Mutating an antibody Fv against ComFB

The target is the late competence development protein ComFB from Thermotogota.

Target sequence: MNKGDSPFLFENIMELVVDEVIEDLLKVPTLQVCRCDRCYIDIKALALNRLPPKYVVTERGEIFAKLGTFRNQVRVDVLKAVIEAIEIVRQRPSHSALSPVFKKE

Starting Fv, numbered sequentially along each chain: VH: EVQLVESGGGLVQPGGSLRLSCAASGLTISNDFMSWVRQAPGKGLEWVSVFLIPSLINNADSVKGRFTISRDNSKNTLYLQMNSLRAEDTAVYYCARDPLDDNSGVWGQGTTVTVSS VL: DIQMTQSPSSLSASVGDRVTITCRASQSSLSFFNWYQQKPGKAPKLLIYAASSLQSGVPSRFSGSGSGTDFTLTISSLQPEDFAIYYCQEMDFSLLISTFGPGTKVDIK

Structure prediction before any mutation:
């Protein structure tokens, strides 16, 4: 099937909600977790593995309507999963342990 | 039965320090988001501090730099260390489990802090 | 900063009346909105969480509604035990702060 000709999108919209929540929490200036690209995708992967996927097929113009309704339904579960993922990555980052951002106290 | 019990309040002079404790029973405090909320005599509710996880903690601007929230999971207890106390810190201090889902919105009975010469 | 407003500041009503209390919150991308009841000398009691979800054990005459910046607590048929002060709360996880409204005192007429 040629994807360039399809008027439809195939998305896991749980990924979109998880990204929004991670981005909001990373705005907290006192948050003590590494914000490099590797730590971001580690947080995202850990959070998604604790959440059910939500695959949808939708027209390109309808994704925001589906996302809005879904976001409201799952936002507590996503918040909890992302916060737990942040703590895991804070304690055991996949990169060098000498990062000055990562302190345990 | 879920219960939160605050302690450590009392009379203290300006510039003094107190540590409030919130002992939890019927819940595991490390699984929950916790806050301190205060109420000055005859006034409304004022949020003071929140503990989500060790890396996600915050204090209200009015107490930032003077108050420190902490958690001891082995004692199932939340703390509020209050330093450089001022008369305007006089209030009943409540410990609360932040309400995100059903049965999560639990408050203690409060402990009274009076800052006076 | 945008402060939360709550109206009315006080009201008097008869048993059986429908009572409506409103709060205006900040615009936030990741926040949760709650309603509390507080009786004299007691700790606050959660009534509504997540804007419209009824806390277990709270009578069904209490309901919450709203989204964005405008939120409403409704008591469909006021009872004698509903004489209290009511507070709204916004928990903003994008700033990691919480704000309470100034309160609404409900008196029996």
């Amino acid at each position: 099937m040629n994807k360039g000709d399809s008027p439809f999108l195939f998305e896991n919209i749980m990924e979109l909600v998880v990204d929004e929540v991670i981005e909001d929490l990373l705005k907290v200036p006192t948050l003590q977790v590494c914000r490099c690209d590797r730590c971001y995708i580690d947080i995202k992967a850990l959070a998604l593995n604790r959440l059910p996927p939500k695959y949808v097929v939708t027209e390109r113009g309808e994704i925001f309507a589906k996302l809005g309704t879904f976001r409201n339904q799952v936002r507590v579960d996503v918040l909890k999963a992302v916060i737990e993922a942040i703590e895991i990555v804070r304690q055991r980052p996949s990169h060098s342990a000498l990062s000055p951002v990562f302190k345990k106290e | 039965e879920v219960q939160l019990v605050e302690s450590g309040g009392g009379l203290v002079q300006p510039g003094g320090s107190l540590r409030l404790s919130c002992a939890a029973s019927g819940l595991t405090i490390s699984n929950d988001f916790m806050s301190w909320v205060r109420q000055a005599p005859g006034k409304g509710l004022e949020w003071v501090s929140v503990f989500l996880i060790p890396s996600l903690i915050n204090n209200a601007d009015s107490v930032k730099g003077r108050f420190t929230i902490s958690r001891d999971n082995s004692k199932n207890t939340l703390y509020l260390q209050m330093n450089s106390l001022r008369a305007e810190d006089t209030a009943v201090y409540y410990c609360a489990r932040d309400p995100l889902d059903d049965n999560s919105g639990v408050w203690g009975q409060g402990t009274t802090v009076t800052v006076s010469s | 900063d945008i402060q939360m407003t709550q109206s009315p500041s006080s009201l008097s009503a008869s048993v059986g009346d429908r009572v409506t209390i409103t709060c205006r919150a900040s615009q936030s991308s990741l926040s949760f909105f709650n309603w509390y009841q507080q009786k004299p000398g007691k700790a606050p009691k959660l009534l509504i969480y997540a804007a419209s979800s009824l806390q277990s054990g709270v009578p069904s005459r209490f309901s919450g509604s709203g989204s964005g910046t405008d939120f409403t607590l409704t008591i469909s048929s006021l009872q004698p035990e509903d004489f209290a002060i009511y507070y709204c709360q916004e928990m903003d996880f994008s700033l990691l702060i919480s704000t309470f409204g100034p309160g609404t005192k409900v008196d029996i007429k």

All structures and mutation effects described here are inferred from computer predictions rather than measured.

Step 1 makes two mutations in CDR-H2, heavy P54Y and heavy I57F. Against the target, this form is predicted to perform worse than the starting design. Heavy P54 only grazes target E87, whereas the tyrosine rests against target R90, and heavy F57 forms a backbone hydrogen bond with target T30. Proline restricts backbone motion, so losing it may cost more than these contacts return, although the pair cannot separate the two effects. The starting design remains the current lead.

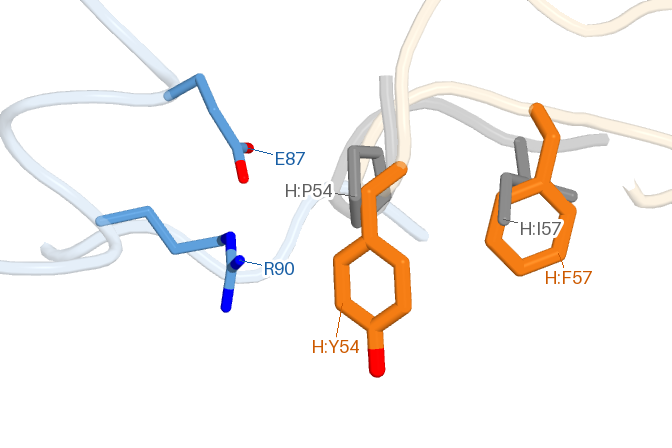
Heavy P54Y and I57F, with old side chains in gray, new ones in orange, and target E87 and R90 in blue. Each close-up shows one of several predicted models, with close polar atoms joined by dashes; the text goes by what most predictions agree on, which may be fewer bonds.

Step 2 examines light L96F in CDR-L3, and the predicted call is that it greatly reduces binding. Both side chains touch target V28, but with phenylalanine present, heavy L56 loses V28 and light S94 loses target D24. The larger, stiffer ring may displace its neighbors.

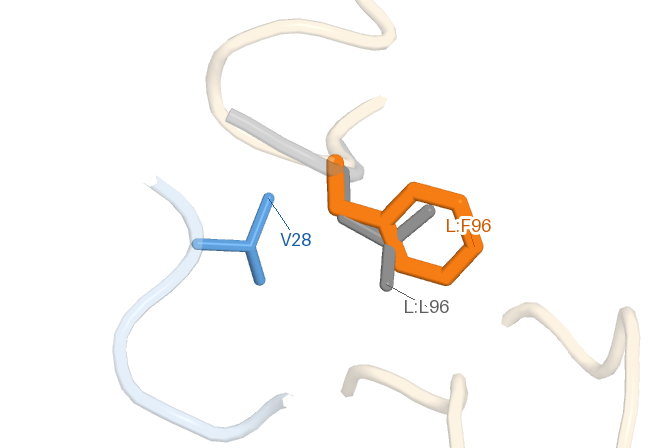
Light L96F beside target V28.

In step 3, the binder receives light S94W with light L96F and is expected to bind far less strongly. The original residues lie against target D24 and V28, respectively. The mutant cannot be placed reliably on the target, so there are no new contacts to interpret. Since light L96F does badly alone, the tryptophan's share is unknown.

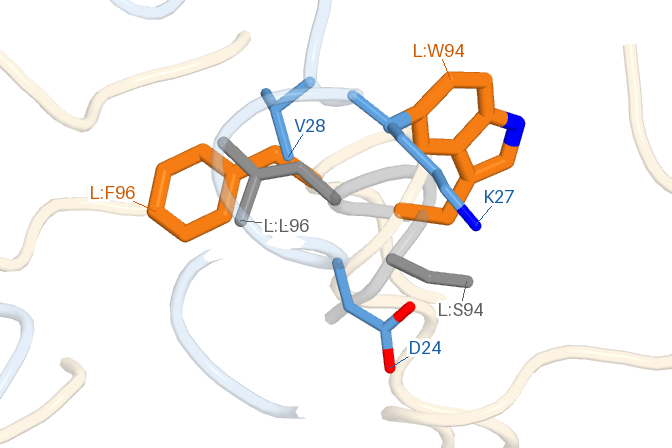
Light S94W and L96F with target D24, K27 and V28.

Carrying heavy D101M and light F32M, the modelled complex of step 4 appears far less stable than that of the current lead. Heavy D101 in CDR-H3 normally forms a salt bridge with target K80, while light F32 in CDR-L1 covers target R75, V76 and L79. Methionine supplies neither the charge nor the flat ring. Either loss could matter, but the mutant's orientation is too uncertain to say more.

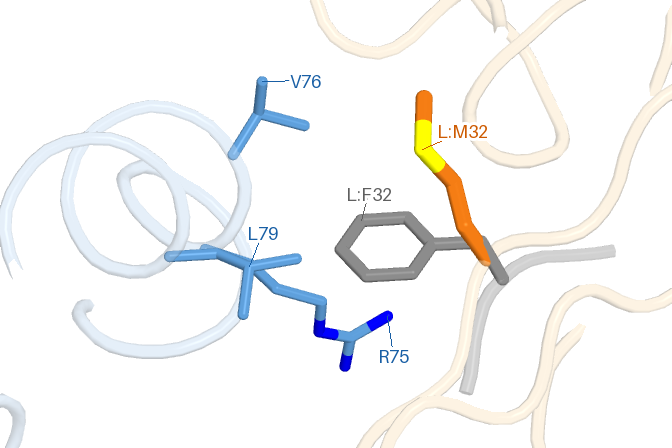
Light F32M with target R75, V76 and L79.

In step 5, the form with heavy L100M and light S94N is predicted to perform worse than the current lead. The methionine keeps leucine's contact with target V76 and also reaches K80. However, light N94 only brushes target D24, where serine sits snugly, and light L96 loses target V28. A loosened CDR-L3 may outweigh the added reach.

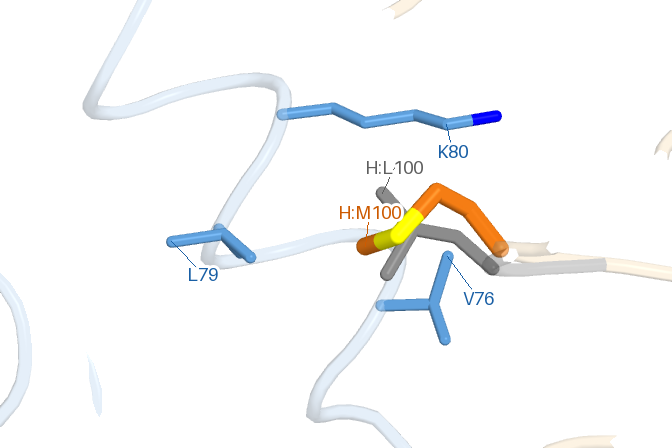
Heavy L100M with target V76, L79 and K80.

Step 6 tests heavy P54I alone, and the prediction is reduced binding. Isoleucine merely skims target E87 and R90, adding little to proline's faint contact with E87. Together with step 1, this suggests that the proline serves mainly to shape the loop.

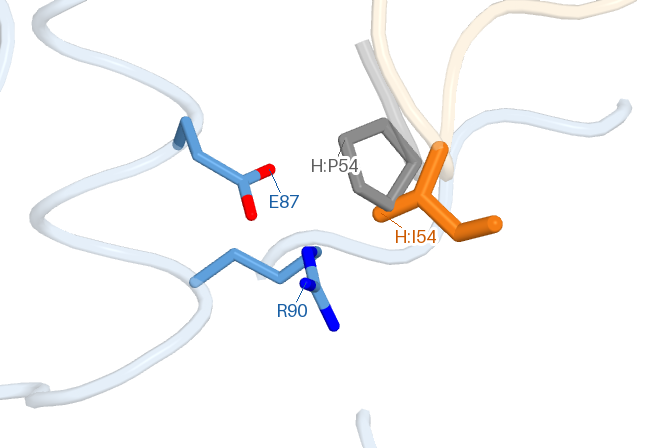
Heavy P54I near target E87 and R90.

If the binder takes heavy L56V and light S29F, as in step 7, it is expected to bind more strongly. Light S29 in CDR-L1 offers a hydrogen bond to target D24. Phenylalanine instead spreads across target V17, E20, V21, R71 and R75 and makes a backbone hydrogen bond with R75. Valines and the carbon stems of charged residues make a suitable bed for a ring.

In CDR-H2, heavy V56 keeps target L31 and I83 while trading V28 for I86. Nearby, heavy D101 switches its salt bridge from target K80 to R75. Neither mutation is tested alone, so the credit belongs to the pair, and both enter the current lead.

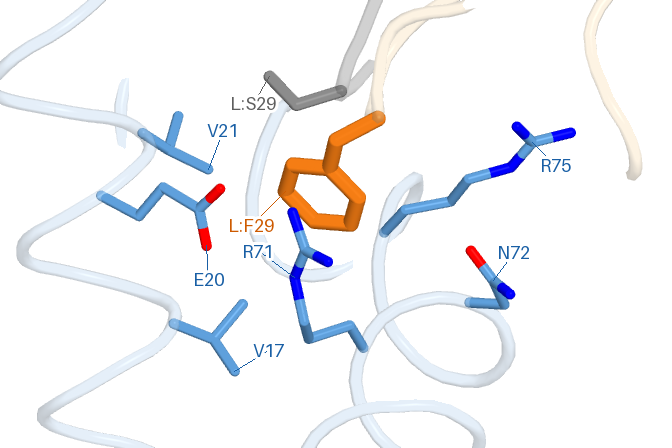
Light S29F among target V17, E20, V21, R71 and R75, with the old binder laid onto the new pose.

With heavy I53V in CDR-H2, the modelled complex of step 8 appears more stable than that of the current lead. Valine retains target I83 and E87 but gives up E84, and heavy D101 loses its bridge to target R75. These contacts do not explain the gain, though a smaller branched side chain may sit more easily against the helix. The mutation is carried forward.

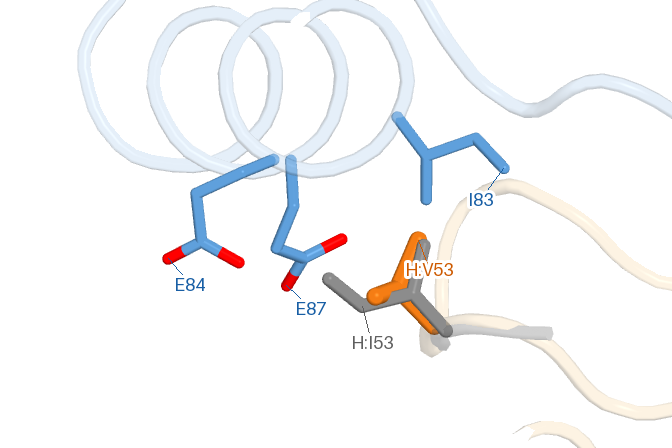
Heavy I53V with target I83, E84 and E87.

In step 9, the heavy L52F form is predicted to do worse than the current lead. Either residue contacts target I83, but with the ring in place, heavy V53 loses I83 and heavy V56 shifts from target I86 to I83. Crowding in CDR-H2 is a plausible cause, which a new hydrogen bond from heavy N58 to target T30 apparently cannot offset.

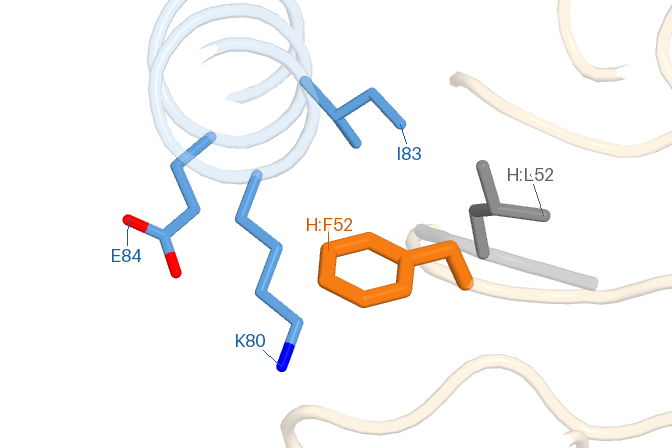
Heavy L52F with target K80, I83 and E84.

Step 10 pairs the reversion heavy V56L with light L30F, and the predicted result is much weaker binding. Heavy L56 gains target L25 and I83 but leaves I86. Light F30 keeps target V21 and adds R75, while its neighbor light F29 loses target E20 and the backbone hydrogen bond with R75. The adjacent rings may compete for one patch, though the reversion could also contribute.

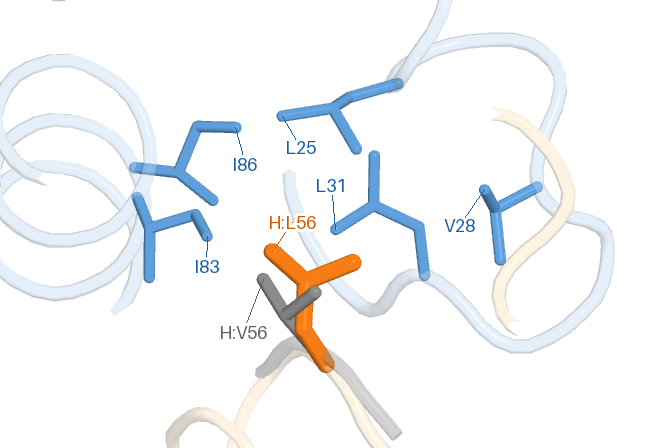
Heavy V56L among target L25, V28, L31, I83 and I86.

Given heavy I57F alone in step 11, the binder is expected to bind about as strongly as before. The backbone hydrogen bond with target T30 persists, and the ring adds packing against T30 and Q32 in a target loop, while heavy F33 loses target I83. Covering these polar residues seems to bring little net benefit, and the current lead keeps isoleucine.

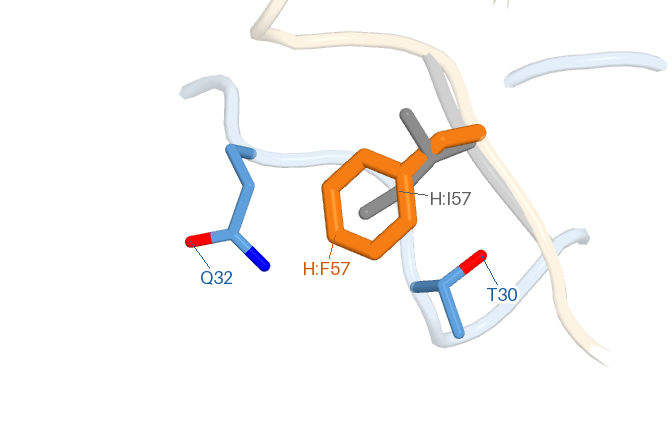
Heavy I57F beside target T30 and Q32.

Carrying heavy S55T and light F93Q, the modelled complex of step 12 appears far less stable. In the current lead, heavy S55 hydrogen bonds with target Q32 and E87, and light F93 rests on target L79. Threonine's extra methyl group could disturb that network, and polar glutamine is a poor partner for leucine. No dependable arrangement emerges to distinguish these possibilities.

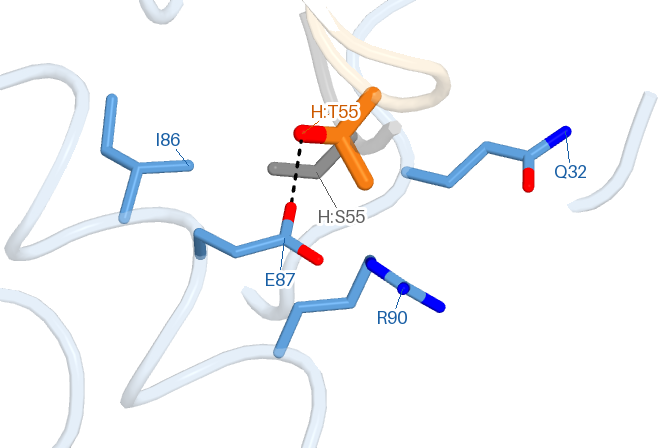
Heavy S55T with target Q32, I86, E87 and R90.

In step 13, the form with heavy I57V and light L30E is predicted to perform far worse than the current lead. Heavy V57 preserves the backbone bond with target T30. Light E30 exchanges hydrophobic contact with target V21 for a salt bridge to R71, and light F29 loses its packing against target E20 and R75. As in step 10, replacing light L30 accompanies a disturbance of the neighboring ring, which may explain the decline.

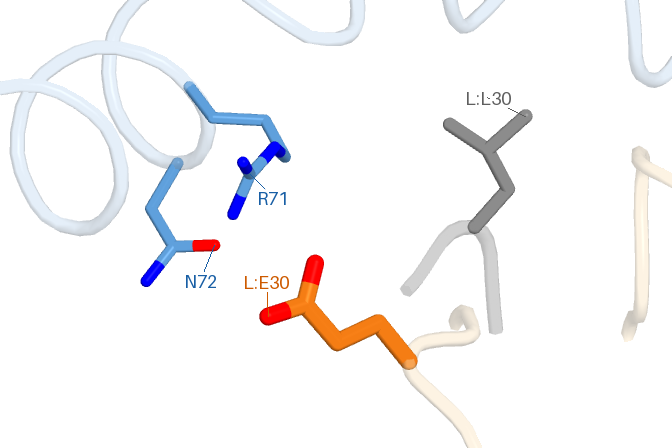
Light L30E near target R71 and N72, with the old binder laid onto the new pose.

Step 14 tries light L96F again, now in the current lead, and the predicted call is reduced binding. The ring adds target L31 to leucine's contacts with L25 and V28. Yet heavy V56 loses target I86, heavy I57 loses its bond with target T30, and light S94 loses target D24. Once more, bulk here seems to come at the expense of neighbors.

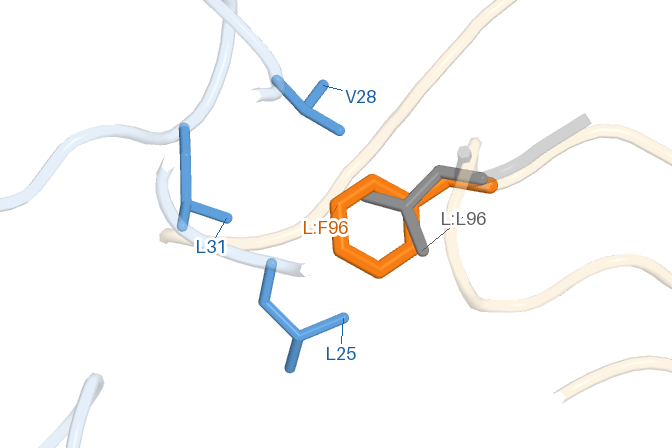
Light L96F with target L25, V28 and L31.

If the binder receives heavy L100D, as in step 15, it is expected to bind far less strongly. Aspartate still touches target V76 and gains a salt bridge with K80, but it also lies close to the negative charge of target D77. The binder shifts, and heavy F33 and V53 both lose target I83. Charge repulsion and lost hydrophobic packing probably outweigh the new bridge.

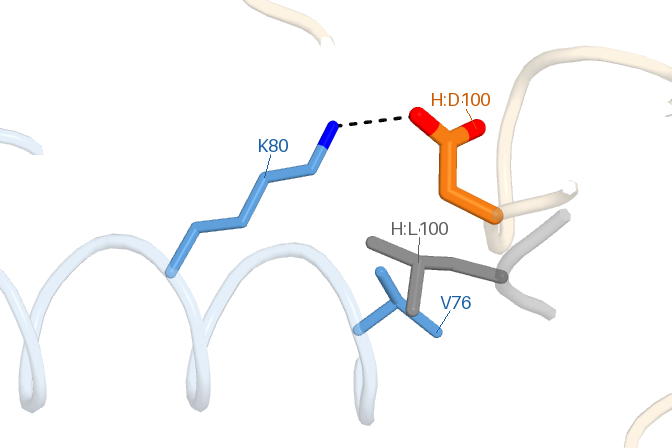
Heavy L100D with target V76 and K80, with the old binder laid onto the new pose.

The best design overall comes from step 8. It carries heavy I53V, heavy L56V and light S29F, has a confidently modelled interface, and is predicted to be far better than the start.

Final sequence: VH: EVQLVESGGGLVQPGGSLRLSCAASGLTISNDFMSWVRQAPGKGLEWVSVFLVPSVINNADSVKGRFTISRDNSKNTLYLQMNSLRAEDTAVYYCARDPLDDNSGVWGQGTTVTVSS VL: DIQMTQSPSSLSASVGDRVTITCRASQSFLSFFNWYQQKPGKAPKLLIYAASSLQSGVPSRFSGSGSGTDFTLTISSLQPEDFAIYYCQEMDFSLLISTFGPGTKVDIK

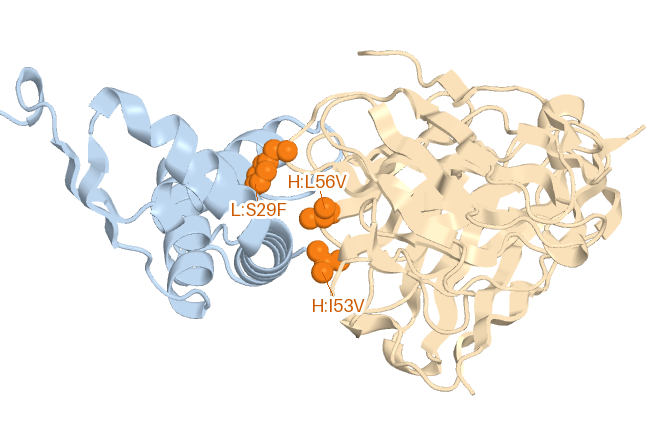
The whole final complex, with the target pale blue, the binder pale orange, and side chains that differ from the start as orange spheres.

For this target, the predictions favor hydrophobic coverage of the helices by well-fitted side chains. On the light chain, that means an aromatic ring at 29 against target V17, V21 and R75, leucine at 30 against V21, phenylalanines at 32 and 93 against V76 and L79, and leucine at 96 against L25 and V28. On the heavy chain, F33 and L52 cover target I83, compact valines at 53 and 56 meet target I83 and I86, and heavy L100 meets target V76. Heavy P54 probably shapes the loop from which heavy S55 and I57 make their hydrogen bonds, while heavy D102 pairs with target K80.

The predictions disfavor phenylalanine at heavy 52 or light 96 and replacement of heavy P54. Designs that trade the leucine at heavy 100 or light 30 for an acidic residue also fare poorly, despite new salt bridges. An added contact should therefore be weighed against the contacts it displaces.